Engineer: The target is a DUF3958 family protein from Listeria.

Target sequence: MNEWEKLNTQERVLLEQEDHIRQEIKQLSYIKAQYDSNLREGRNFIHECEQLFHKSDKPYFYQQAMDEFSYESRQAITYLEETEETTYREKKKMEQELNDVMHHKRKLALAAKESNL

Starting binder: DDDEIEELRDEFEFRHDEIVDGRRRRKDDDADDEFGEKAERIARIWERFFRHMLSSPDPDDDEARRLLERFLRVMDPAFSRDGFLRDLDDDRDD

The predicted pose of the binder on its target:
Amino acid sequence: MNEWEKLNTQERVLLEQEDHIRQEIKQLSYIKAQYDSNLREGRNFIHECEQLFHKSDKPYFYQQAMDEFSYESRQAITYLEETEETTYREKKKMEQELNDVMHHKRKLALAAKESNL
Amino acid sequence: DDDEIEELRDEFEFRHDEIVDGRRRRKDDDADDEFGEKAERIARIWERFFRHMLSSPDPDDDEARRLLERFLRVMDPAFSRDGFLRDLDDDRDD
Repeated sequence: MNEWEKLNTQERVLLEQEDHIRQEIKQLSYIKAQYDSNLREGRNFIHECEQLFHKSDKPYFYQQAMDEFSYESRQAITYLEETEETTYREKKKMEQELNDVMHHKRKLALAAKESNL
Repeated sequence: DDDEIEELRDEFEFRHDEIVDGRRRRKDDDADDEFGEKAERIARIWERFFRHMLSSPDPDDDEARRLLERFLRVMDPAFSRDGFLRDLDDDRDD
């Protein structure tokens, strides 16, 4: 396999990987935004239920639900933030590798065209 | 209403499962499993919460229904776009 064919193969693989990572970052951002909104609105909802049902026979229930929901939601949000950071770093590395391959391909193509002139 | 709440829980779980499945297309299966477990813990918190609401003496049915409608509108934007909250808002779509 000559150098041009090796670079084409590398470029194709990197483009596919970069597309998958870009889609993943969009999905992570969407999921995180949903969990941020759900944390805020879920807390508001539990609080409003407590106001309406404050004379129930389980006075600790709403506070326990609030604490558990807040804790688990924050754990999920933290996980998503860490995953976003890791995935973004992977994307940056892949962009650099793709740029290097495309630069080499341009040099080879230019040399070939100059020979034809 | 019990049927309405169970339907909403099922829709919430379906949308979260789609998101988790999208994550699993990455090669790191352990990361997908960890997020899935966190999502399941949150879903179980809501399941316990809804069962408590269904079993409690409640104030006015209209107040409980209005609160449930508001909750469903904000917990998953896909509900507002994909039709569940649209069914509740049908008199506005036309």

Analyst: Every structure and outcome here is a computed prediction, and none comes from an experiment.

Engineer: The first step changes the binder by R25S+F35L+I42N. What happens?

Analyst: Binding becomes far less likely, by the model, which finds no reliable pose. In the baseline, binder Arg25 has no steady contact, while Phe35 lies against target Tyr35, Tyr79 and Leu80, and Ile42 against target Tyr35, Phe69 and Glu72. A polar asparagine may suit that largely aromatic patch poorly.

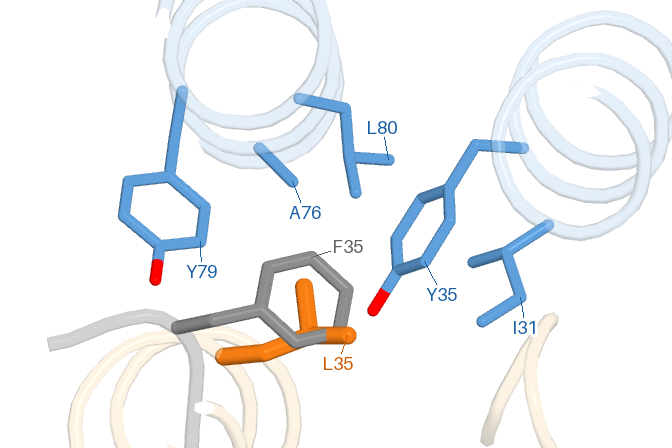
F35L near target Tyr35, Tyr79 and Leu80, with the old side chain gray, the new one orange and target residues blue. Dashes in these pictures mark polar contacts in a single prediction; the text follows the consensus of the predictions, so the two can differ.

Engineer: What about F35L+S56D?

Analyst: The predicted chance of binding is about the same, so the baseline stays. Binder Leu35 keeps the ring's hydrophobic partners, and loop position 56 has no steady contact either way. That points to I42N or R25S as the earlier problem.

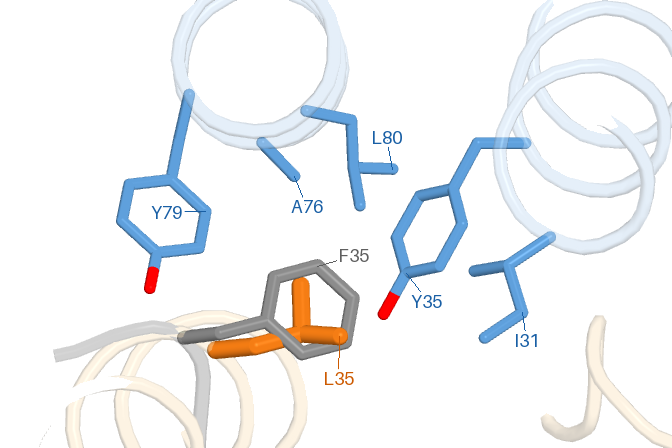
F35L beside target Tyr35, Tyr79 and Leu80.

Engineer: And H16K+F50W+D76H?

Analyst: The model sees no real difference. The pose shifts, binder position 16 loses its hydrogen bond and packing with target Tyr35, and position 50 leaves target Phe45. Position 76 stays out of contact. Neither lost interaction seems essential.

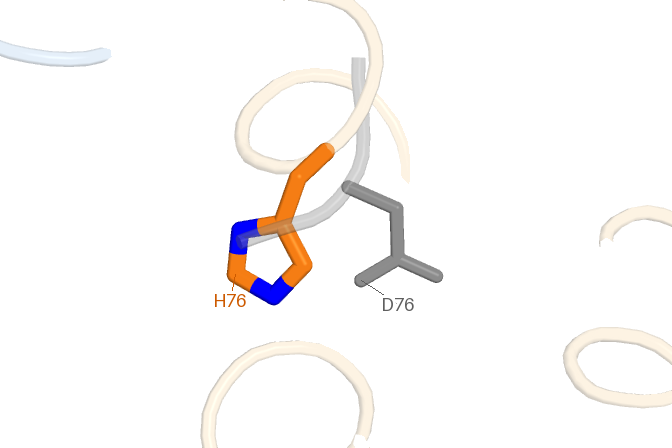
D76H, with the old binder laid onto the new pose and no target residue close enough to draw.

Engineer: How does F35Y+F71L fare?

Analyst: It is much less likely to bind, by the model, and has no dependable placement. Tyrosine adds a hydroxyl beside target Leu80, while leucine removes the binder's helix 3 ring from target Phe45. Either could be costly.

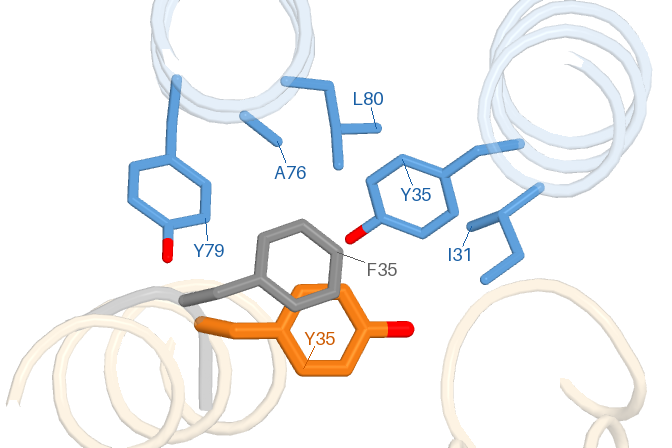
F35Y among target Tyr35, Tyr79 and Leu80.

Engineer: Next is A39I+L67M.

Analyst: The model makes this less likely to bind. Binder Ile39 now rests on target Tyr35, and Met67 reaches target Leu52 and Phe53 but leaves Glu48. The pose moves, taking binder Phe50 off target Phe45 and binder Met75 off target Asn38. The longer side chains may disturb the fit.

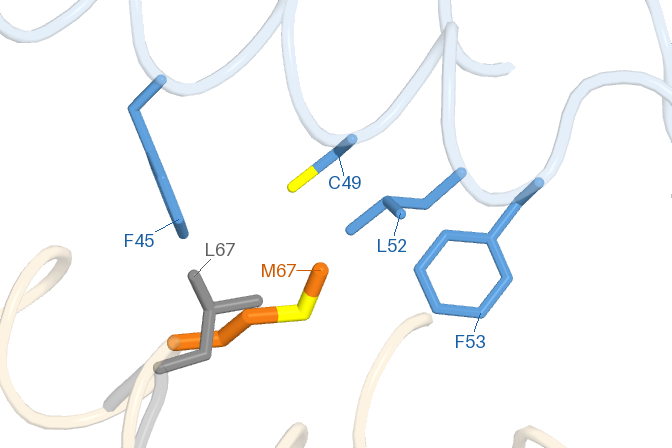
L67M near target Phe45, Cys49, Leu52 and Phe53, with the old binder laid onto the new pose.

Engineer: What does E34L+F50Y+L67I do?

Analyst: Predicted binding becomes far less likely, with no settled pose. In the baseline, binder Glu34 touches target Tyr79, and Phe50 and Leu67 both meet target Phe45. Isoleucine branches near the backbone and may fit the helix poorly, but no change is isolated.

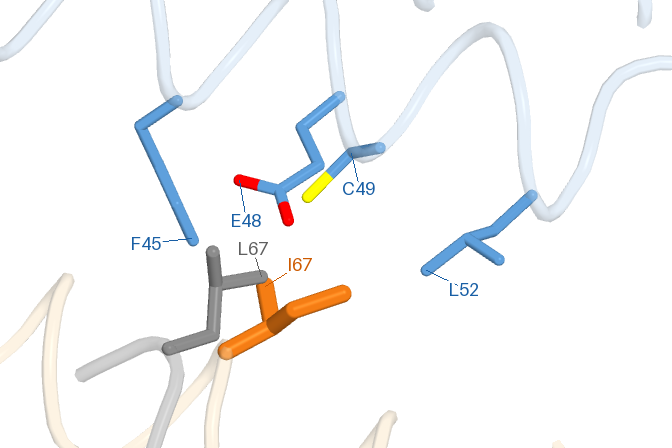
L67I facing target Phe45, Glu48, Cys49 and Leu52.

Engineer: And F12T+F49R?

Analyst: This variant is far less likely to bind, by the model, which cannot place it with confidence. Binder Phe12 has no steady contact, but Phe49 sits among target Phe45, Ile46, Cys49, Phe61, Tyr62 and Ala65. Burying a long, charged arginine there is the likelier problem.

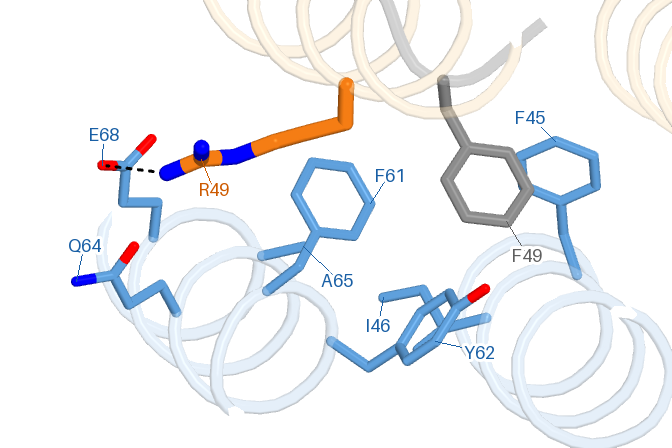
F49R near target Phe45, Ile46, Phe61 and Tyr62.

Engineer: What comes of E34K+R41W+F71Y?

Analyst: The modelled chance of binding drops sharply, and no trustworthy pose emerges. Tryptophan cannot make binder Arg41's salt bridge to target Glu72. The other changes reverse a charge beside target Tyr79 and add a hydroxyl near target Phe45, so the cause is uncertain.

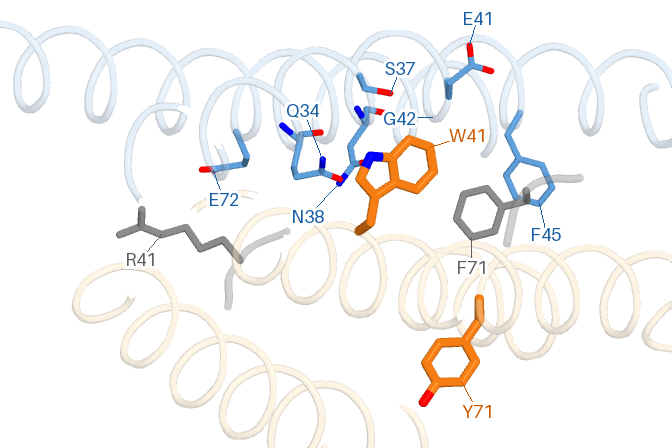
F71Y and R41W laid onto the earlier pose, near target Glu41, Phe45 and Glu72.

Engineer: How about F12I+D58K?

Analyst: Binding is about as likely as before, by the model, although the pose shifts. Binder position 12 still has no steady contact, and loop position 58 only grazes target Phe53 with either charge.

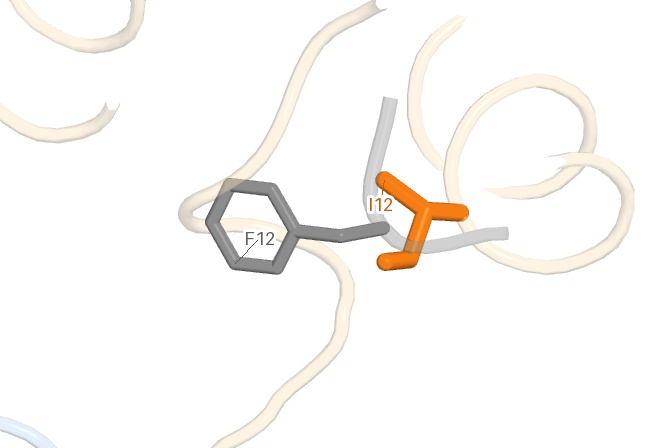
F12I, with the old binder laid onto the new pose and no target residue within drawing range.

Engineer: Then F49Q+D58G+F71Y?

Analyst: By the model, it is less likely to bind. Binder Gln49 keeps most of the ring's neighbors but loses target Cys49. Tyr71 still meets target Phe45, and Gly58 still brushes target Phe53. The pose shifts, breaking binder Ala31's backbone hydrogen bond to target Tyr79. A polar amide in hydrophobic surroundings may contribute.

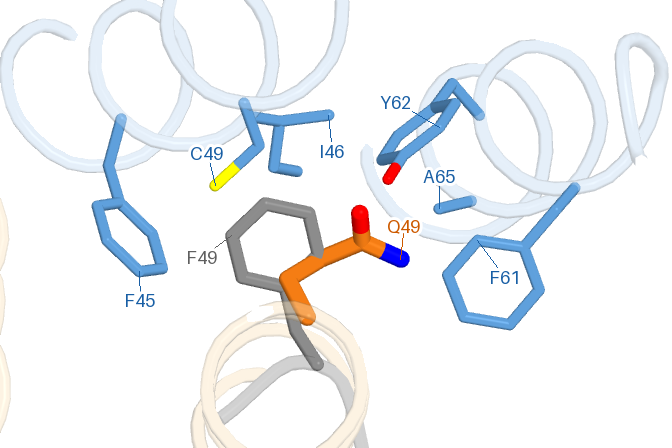
F49Q among target Phe45, Ile46, Phe61, Tyr62 and Ala65.

Engineer: What happens with D3E+W46Y+F49A?

Analyst: The model finds it more likely to bind, and it becomes the baseline. Binder Glu3 has no steady contact, and Tyr46 keeps tryptophan's packing on target Gly42, Phe45, Ile46 and Phe69. Ala49 touches target Ile46 and Cys49, and its backbone hydrogen-bonds to target Tyr62. Binder Phe50, His52 and Met53 gain target Cys49, Phe53 and Leu52, respectively. Smaller side chains may let helix 2 settle closer, though the changes share the credit.

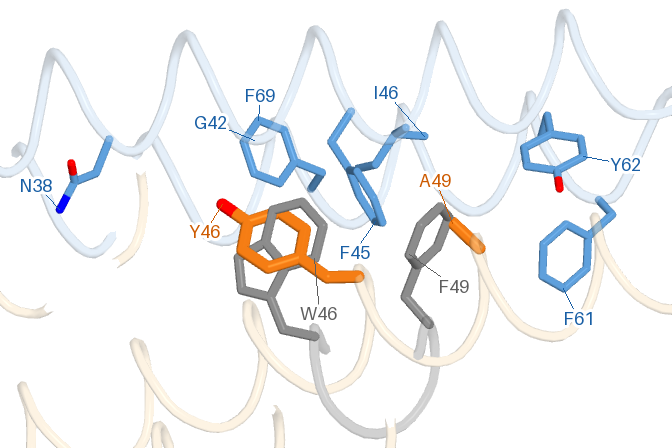
F49A and W46Y near target Gly42, Phe45, Ile46, Tyr62 and Phe69.

Engineer: From there, M75W+G83P+F84I?

Analyst: Binding is predicted to be far less likely, and the pose is unresolved. In the baseline, binder Met75 touches target Asn38, Gly83 has no steady contact and Phe84 skims target Tyr30. Proline may kink helix 3, or tryptophan may crowd the interface.

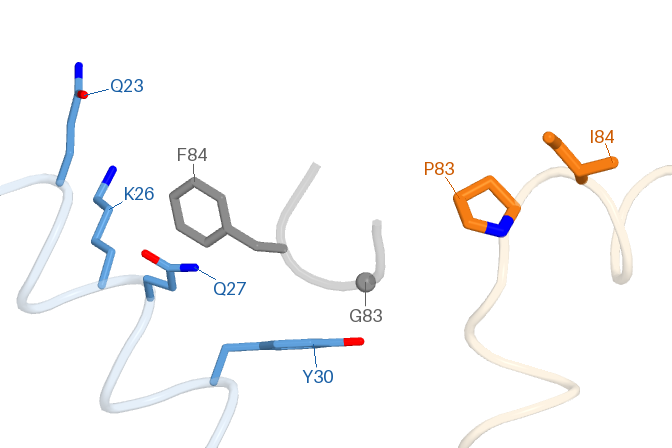
F84I and G83P laid onto the earlier pose, near target Gln27 and Tyr30.

Engineer: And H52E+S56D?

Analyst: The pair is much less likely to bind, by the model, with no credible pose. Binder His52 lies against target Phe53, Phe61 and Tyr62 in the baseline, and Ser56 now touches Phe53 too. Negative charges probably suit this aromatic cluster badly. S56D was tolerated earlier, but that position then had no steady contact.

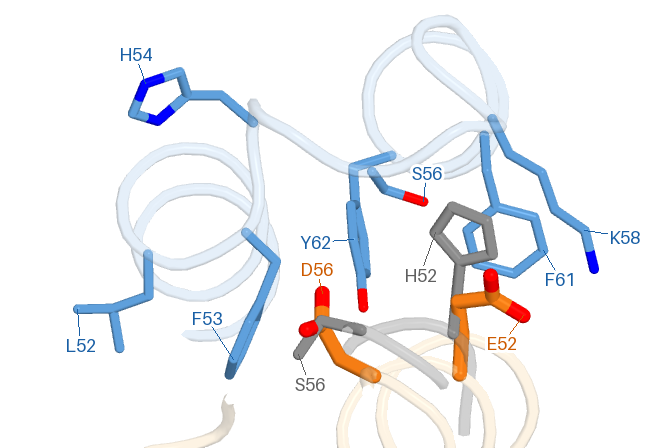
H52E and S56D near target Phe53, Phe61 and Tyr62.

Engineer: What about V74L+A78L?

Analyst: Binding becomes more likely, by the model, making this the baseline. Binder Val74 touched only target Glu41, whereas Leu74 also reaches Asn38, Gly42 and Phe45. Leu78, previously out of contact, covers target Tyr35 and Asn38. The leucines' backbones hydrogen-bond to Asn38 and Tyr35, respectively. As the pose shifts, binder Tyr46 gains hydrogen bonds to target Asn38, and binder Arg66 a salt bridge to target Glu48. Together the leucines seem to fill space between helix 3 and the target.

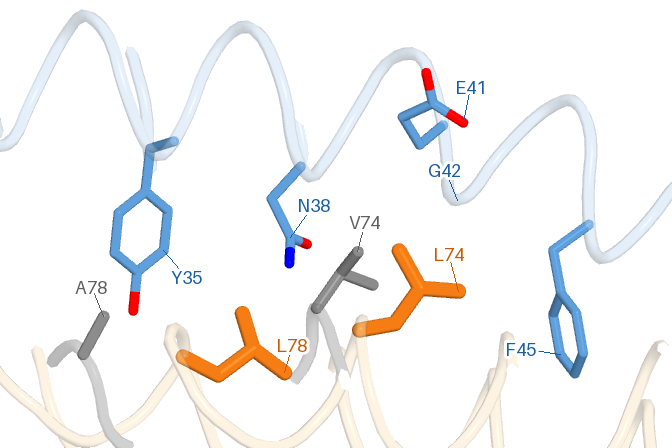
V74L and A78L against target Tyr35, Asn38, Glu41, Gly42 and Phe45, with the old binder laid onto the new pose.

Engineer: How does Y46E+R48E+R66H do?

Analyst: It comes out less likely to bind in the model, with a shifted pose. Binder Glu46 loses the hydrogen bonds to target Asn38 and puts a charge against hydrophobic residues. Replacing binder Arg48 and Arg66 removes salt bridges to target Glu68 and Glu48, respectively. All plausibly contribute.

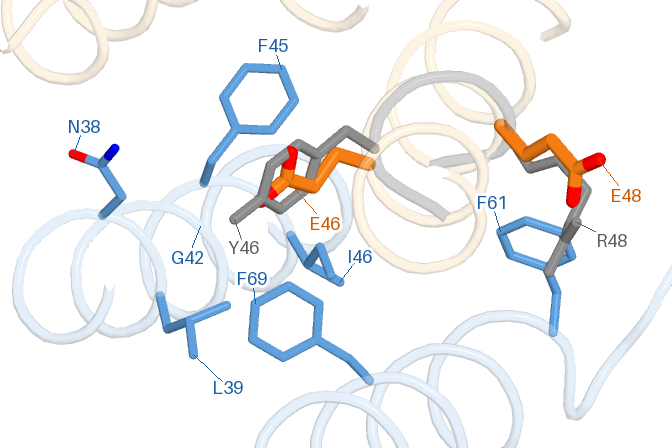
Y46E and R48E near target Asn38, Phe45, Phe61 and Phe69.

Engineer: And M53L+S56D?

Analyst: The predicted likelihood of binding falls. Binder Leu53 trades target Cys49 for Phe53, while Asp56 keeps serine's hydrogen bond to the backbone of target His54. Binder Ala49 comes away from target Ile46 and Cys49, so this end of helix 2 may sit less snugly.

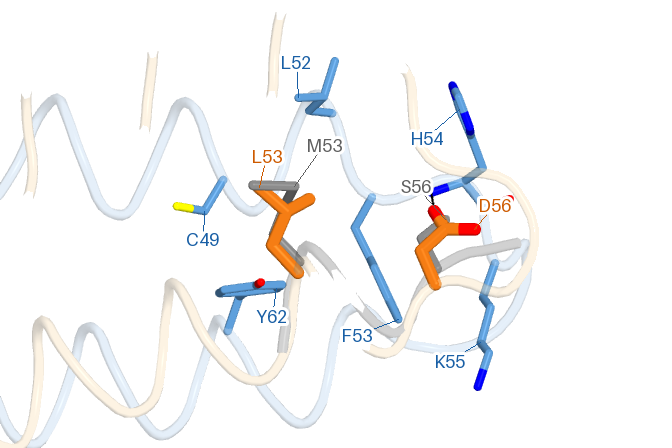
M53L and S56D beside target Cys49, Leu52, Phe53 and His54.

Engineer: What does A49L+R66N+R92T give?

Analyst: A design far less likely to bind, by the model. Binder Leu49 meets target Phe61 and Tyr62 instead of Ile46 and Cys49, the pose shifts, and binder Tyr46 loses its bonds to target Asn38. Asn66 drops the salt bridge to target Glu48, and Thr92 those to target Glu24 and Glu90. Both crowding and lost charge pairs could matter.

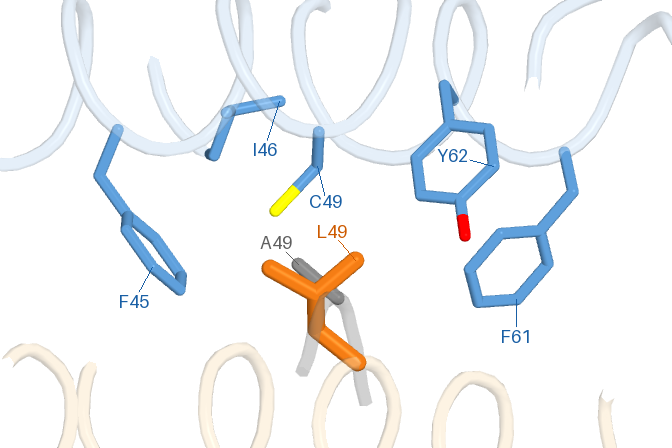
A49L among target Ile46, Cys49, Phe61 and Tyr62.

Engineer: And Y46W+R81G?

Analyst: Here binding is less likely, by the model. Binder Trp46 keeps the packing but swaps the hydrogen bonds to target Asn38 for one to target Gly42's backbone. Gly81 loses arginine's hydrogen bond to target Gln34 and most of its contact with target Ile31, and may loosen helix 3. Their effects cannot be separated.

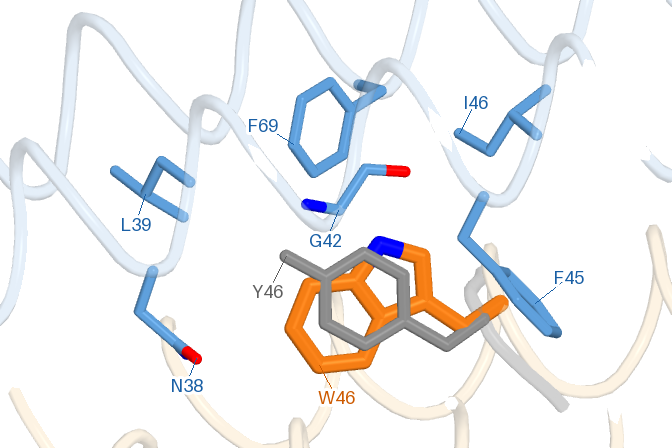
Y46W near target Asn38, Gly42, Phe45 and Phe69.

Engineer: Which design is best overall?

Analyst: The one carrying D3E+W46Y+F49A and V74L+A78L. By the model, it is far more likely to bind than the start, and its interface is confidently predicted.

Final binder: DDEEIEELRDEFEFRHDEIVDGRRRRKDDDADDEFGEKAERIARIYERAFRHMLSSPDPDDDEARRLLERFLRLMDPLFSRDGFLRDLDDDRDD

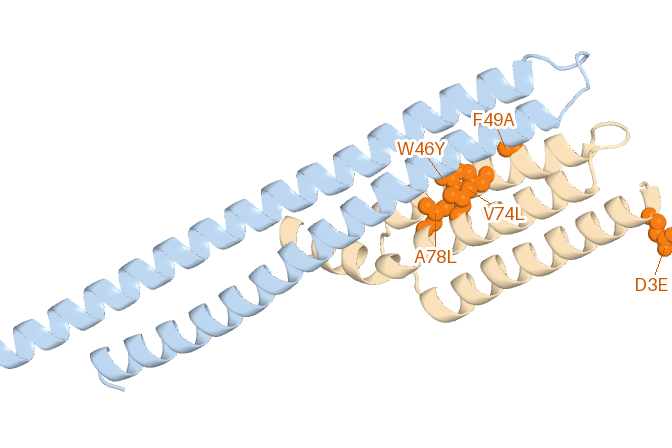
The final complex, with the target pale blue, the binder pale orange and side chains that differ from the start as orange spheres.

Engineer: What does this target want from a binder?

Analyst: The predictions favor hydrophobic packing from binder helices 2 and 3: Phe35 and Ile42 toward target Tyr79 and Leu39, respectively, Leu67, Phe71 and Leu74 around target Phe45, and Leu78 on target Tyr35. They favor tyrosine at binder position 46, which both packs and hydrogen-bonds to target Asn38, and a small alanine at 49, with His52 and Met53 nearby. Binder arginines 41, 48, 66, 70 and 92 pair with target glutamates.

They disfavor charged or polar replacements at binder positions 42, 46, 49 and 52, renewed bulk at 49, proline within helix 3 and loss of the salt bridges. Because these changes all came in combinations, each individual preference remains an inference.